The target, a HIT domain-containing protein from Planctomycetia: MHVLLIPKKPVASLAELTAADTELCGHLLQMVPVIAQQLGLAEGYRTVINTGGHGGQTVFHLHIHILGGRPLHWPPG

The starting design, an 85-residue minibinder: MLRLILEITVEIDGRRQRFEVYEGDEDLWVMANENASSEDMDLVLEMFLRNLARVKRVLRTGKPLRILHRDDDGREHPAVIRRRQ

Backbone model:
């Protein structure tokens, strides 16, 4: 199971959020458990936000990866 | 409640993969119907965003959109974006 959660507001990356974005941040974070519940991910899930080139970001519109439905490996990545 | 608005079919490595786009008030979700890699998900997102004006036309008219998307390696990915009701 792999889902992207994508705000409609065009923010390029996590690093570009400011105090003016606090309500958006709260909304996105709250939507993760809502999505996980709707997808039946009760045994757990991983959320990933890639930031900048060293973080593996290739699309410069903020988005959250949600991974679940199977055991996930450590370390992340 | 999230509403299914689009289906995206894209060819990746010679295989057809299907993605669904759901719309909420302030966000979108892109969901793969099979286990997609993070690279596949980002490819689909990039294609979607680069073609947003044409995707809006799909939503308005219901006419499917056919795209030949080129990734960063120059590989071409045929895709079809369809409105879902």

The site centers on the target's strand from M1 to P7, whose backbone pairs with the binder's third strand. On one side lies a target helix carrying H27, M31, I35, Q38 and L39. On the other, the binder's first helix meets the target's L4, I6, V59, H61 and H63. A binder loop reaches the target's K8. All structures and outcomes here are computer predictions, not measurements.

Could W29F boost binding? The binder's W29, on the pairing strand, rests against the target's M31 and I35. Yes, binding is predicted to rise, and W29F becomes the current lead. Phenylalanine keeps those partners and adds the target's V3 and L5, so the smaller ring may fit better between strand and helix. Elsewhere, the binder's L2, E26 and D27 gain packing on the target's I35, H27 and P7, respectively, while the binder's M31 leaves the target's M1.

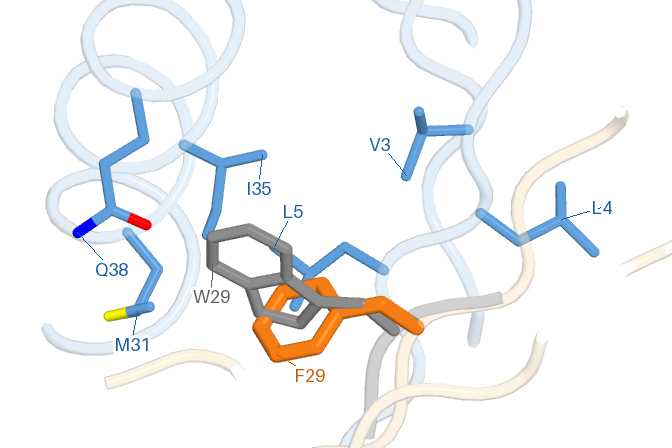
W29F near the target's V3, L5, M31 and I35, with the old side chain gray, the new one orange and target residues blue. The close-ups each come from a single predicted structure, whose polar contacts are dashed; the text goes by what most predictions agree on, which may be fewer bonds.

Does binding rise after D42E? The binder's D42, in the first helix, lies against the target's V59 and hydrogen-bonds to H63 and H65. No, predicted binding stays flat. The longer glutamate keeps these contacts, adds a hydrogen bond to the target's T58 and packs against H63 and H65, yet the extra contact brings no evident benefit.

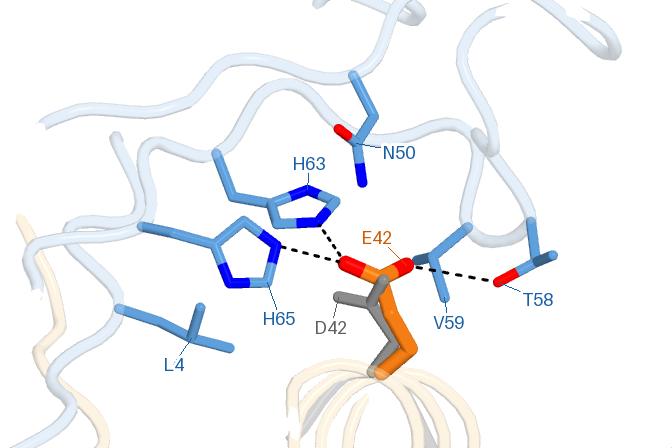
D42E with the target's T58, V59, H63 and H65.

Does L49V make a stronger binder, a weaker one, or no difference? The binder's L49, further along that helix, leans on the target's H61. The prediction is a weaker binder, so leucine stays. Valine hardly reaches H61, and the binder's D42 loses its packing on the target's V59. The shorter side chain probably leaves a gap, and valine also suits helices less well.

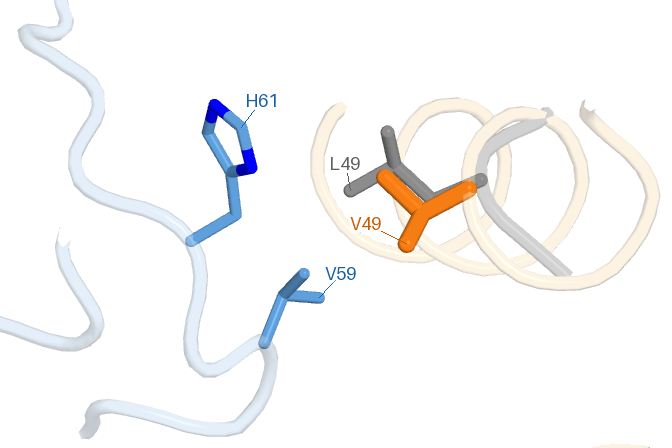
L49V beside the target's V59 and H61.

By your best estimate, does M31Y strengthen, weaken or preserve binding? The binder's M31, on the pairing strand, touches the target's V3 and L39. It preserves binding, by the computed estimate. Tyrosine keeps V3 and trades L39 for the target's M1, while the binder's D27 slips off the target's P7. The ring seems to exchange contacts without improving the fit.

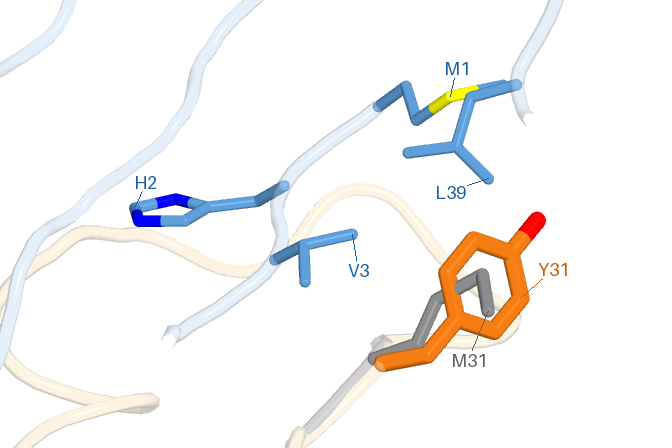
M31Y among the target's M1, V3 and L39.

Can you tell whether L2S improves affinity? The binder's L2, near the start of the chain, sits against the target's I35. No, predicted affinity is steady. Serine makes no lasting contact, and the binder's D27 and F29 lose the target's P7 and V3, respectively. These contacts apparently contribute little in this arrangement.

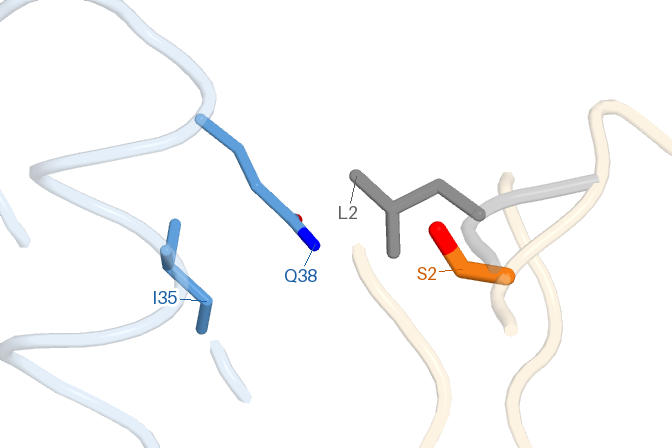
L2S near the target's I35 and Q38.

Is G24P an improvement or a regression over the current lead? The binder's G24, in the loop before the pairing strand, hydrogen-bonds through its backbone to the target's K8. It is a predicted improvement, and W29F/G24P becomes the current lead. Proline settles on the target's M31, and the binder's L2 gains packing on the target's Q38 and L39 and a backbone hydrogen bond to Q38. The binder's D25 and E26 lose their earlier backbone bonds to K8, although E26 still bonds to it in another way, and E26 leaves the target's H27.

In this new lead the strand pairing has also slid by one residue. The binder's F29 now pairs with the target's I6, a role that belonged to the binder's L28 at the start, and L28 faces the target's helix. Proline restricts the backbone and offers a nonpolar ring, so the gain may come from a stiffer loop, new packing, the shifted pairing, or all of these.

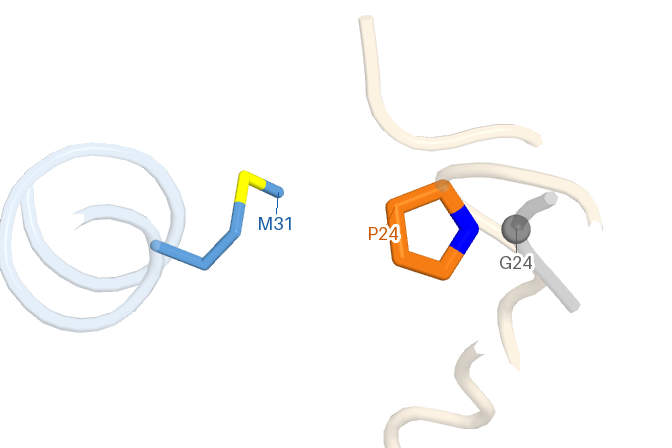
G24P beside the target's M31.

Could M41S tighten binding? The binder's M41, in the first helix, covers the target's H2, V3 and L4. No, binding likely stays level. Serine still touches H2 and L4 but loses V3, suggesting that methionine's full length is dispensable.

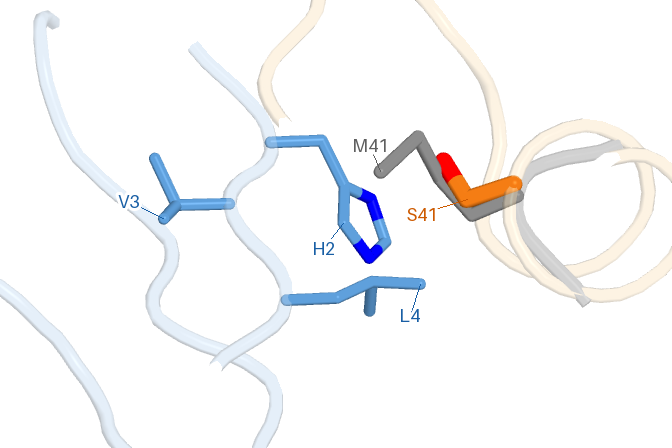
M41S with the target's H2, V3 and L4.

Does binding go up with D27R? The binder's D27, just before the pairing strand, bonds backbone to backbone with the target's K8. No, it stays flat in the model. Arginine keeps that bond and adds a salt bridge to the target's E23. Exposed salt bridges often yield little because water already satisfies both charges, which may apply here.

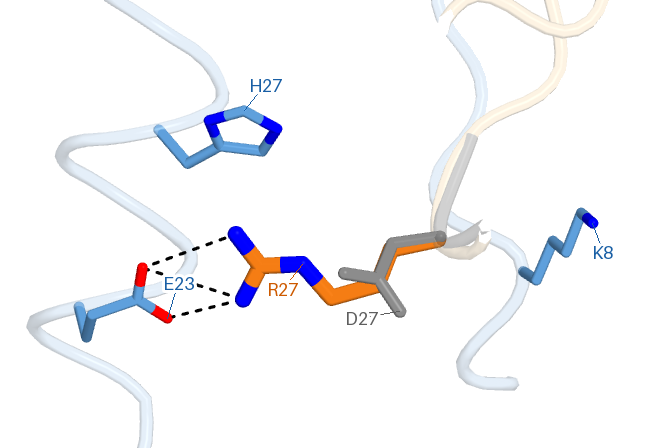
D27R near the target's K8, E23 and H27.

Where does F29Y belong: stronger binder, weaker binder, or no change? The binder's F29 now pairs with the backbone of the target's I6 and packs against I6 and K8. No change is predicted. Tyrosine makes the same contacts, so its added hydroxyl seems neither useful nor obstructive.

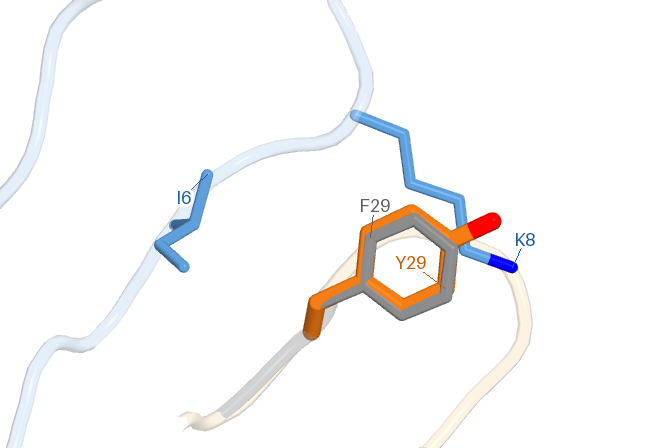
F29Y against the target's I6 and K8.

Would you expect D42S to strengthen, weaken or preserve binding? In the current lead, the binder's D42 hydrogen-bonds to the target's T58 and H63 and touches V59. It preserves binding, by this prediction. Serine retains only the bond to T58. Since glutamate also made no difference in the earlier lead, neither length nor negative charge appears decisive here.

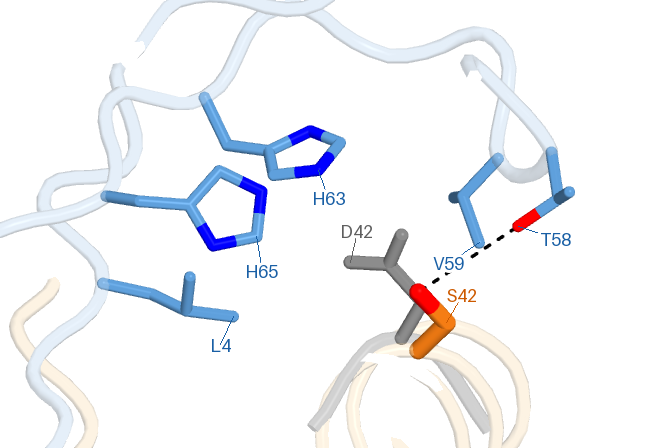
D42S with the target's T58, V59 and H63.

Does E26K improve the binder's affinity? The binder's E26, in the loop, makes a backbone hydrogen bond to the target's K8. No, computed affinity holds steady. Lysine keeps the bond, and the charge reversal is probably tolerated because the contact uses the binder's main chain.

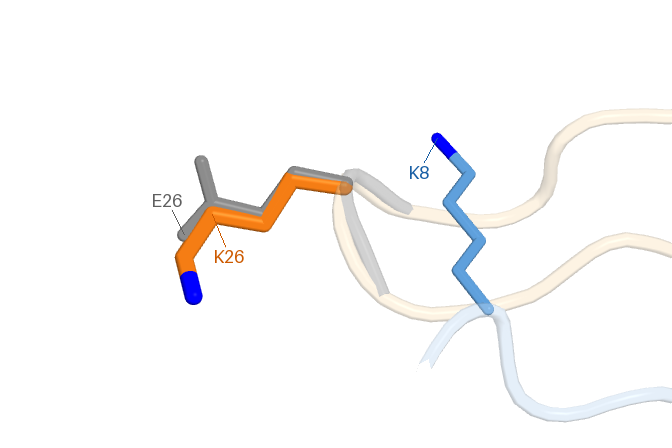
E26K beside the target's K8.

Is E23Q a step forward or back from the current lead? The binder's E23, in the same loop, lies against the target's K8 and forms a salt bridge with it. Neither; it is predicted to perform on par. Glutamine hydrogen-bonds to K8 instead, so a neutral polar partner seems sufficient.

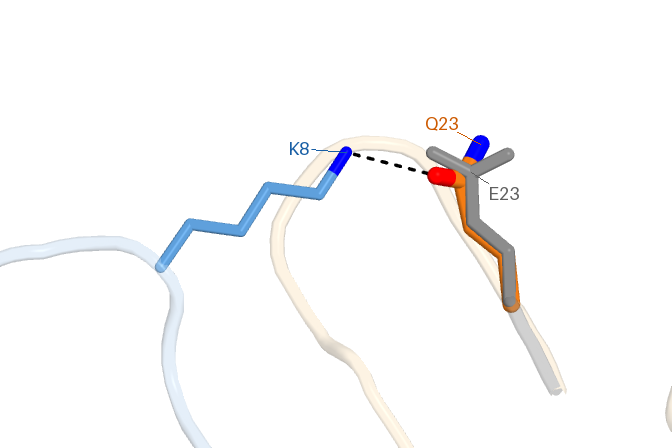
E23Q next to the target's K8.

Could M1I boost binding? The binder's M1, at the tip of the chain, only grazes the target's Q38. No, binding is expected to stay level. Isoleucine makes a backbone hydrogen bond to Q38, but a bond at a presumably mobile chain end may be worth little.

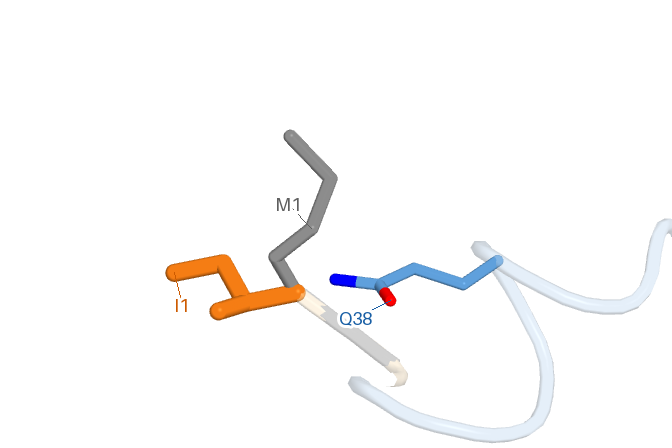
M1I near the target's Q38.

Does binding rise after M31I? The binder's M31 now pairs with the backbone of the target's L4 and packs on that residue. No, the prediction stays flat. Isoleucine keeps the pairing and moves its packing to the target's I6, apparently an even exchange of nonpolar contacts.

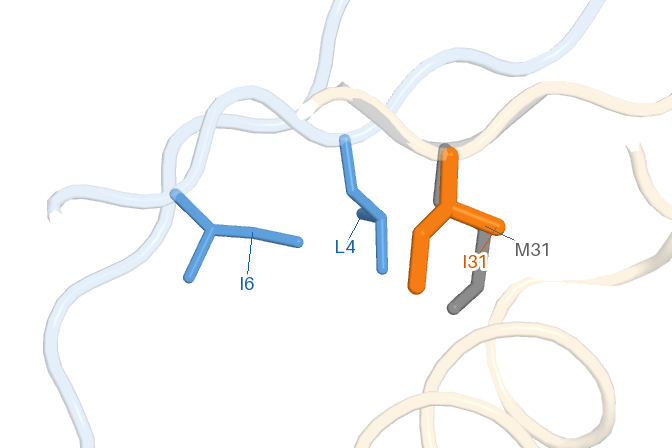
M31I with the target's L4 and I6.

Is the V30I variant stronger, weaker or unchanged? The binder's V30, on the pairing strand, contacts the target's I35. Its modelled binding is unchanged. Isoleucine also meets I35, while the binder's Y22 loses the target's L39. Both branched side chains suit a strand, and the extra carbon finds no new partner.

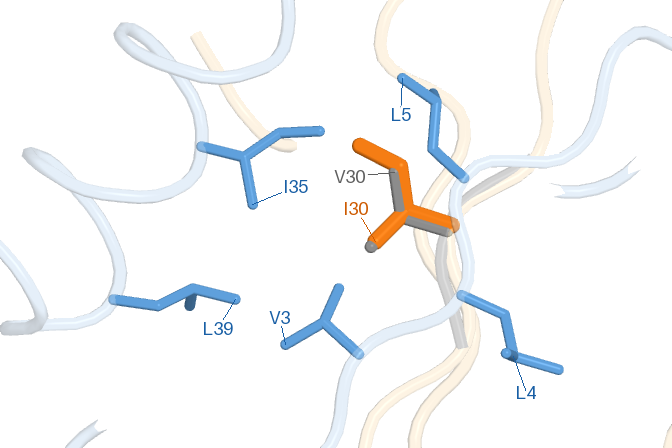
V30I among the target's V3, L5, I35 and L39.

What is your estimate for N33K: does it strengthen, weaken or preserve binding? The binder's N33, near the end of the pairing strand, bonds backbone to backbone with the target's H2. It preserves binding, by the model's estimate. Lysine keeps the bond, which needs no particular side chain, while the binder's E34 trades its backbone pairing with the target's M1 for packing against it.

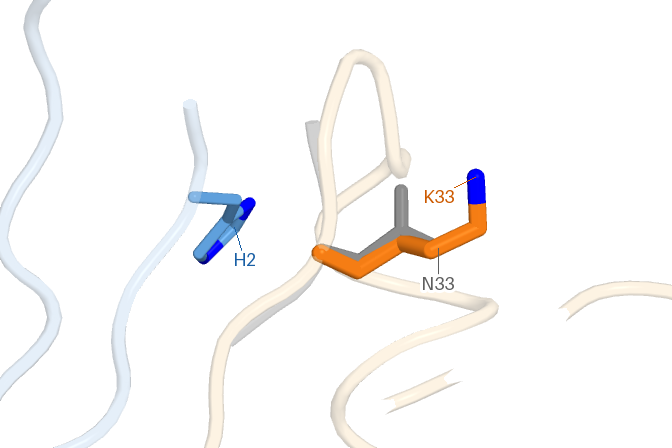
N33K beside the target's H2.

Can you say whether Y22K improves affinity? The binder's Y22, on the second strand, rests on the target's L39. No, predicted affinity is steady. Lysine makes only faint contact with L39, which suggests that this packing is peripheral.

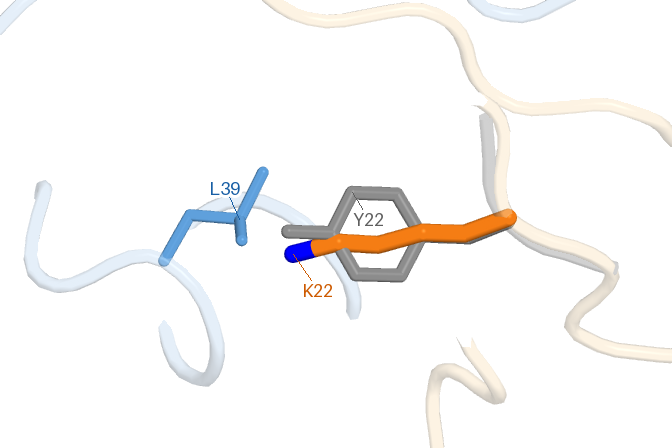
Y22K near the target's L39.

The best design overall is W29F/G24P, with a confidently modelled interface and far better predicted binding than the start: MLRLILEITVEIDGRRQRFEVYEPDEDLFVMANENASSEDMDLVLEMFLRNLARVKRVLRTGKPLRILHRDDDGREHPAVIRRRQ

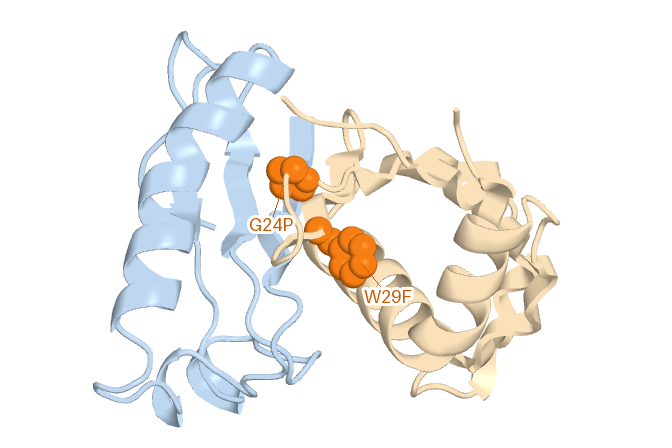
The whole final complex, with the target pale blue, the binder pale orange and the side chains changed by W29F/G24P as orange spheres.

For this target, the predictions favor a binder that pairs its backbone along the target's M1 to K8, here through D27, F29, M31, N33 and E34, with nonpolar packing on both sides. Toward the target's helix, they favor proline at binder position 24, against the target's M31, alongside the binder's L28 and V30, though L28 is untested. At binder position 29, phenylalanine is preferred to tryptophan in the original pairing, and tyrosine serves as well as phenylalanine in the shifted one. Positions 30 and 31 both accept isoleucine.

On the other side, the binder's L45, also untested, spans the target's L4, I6, V59 and H63. Binder position 49 appears to need leucine's reach to the target's H61, so shortening it to valine is the replacement to avoid. Positions 41 and 42 each tolerate serine, and charge changes at 23, 26, 27 and 33 leave predicted binding level. The predictions therefore favor attention to loop shape and nonpolar fit over adding salt bridges or hydrogen bonds at the rim.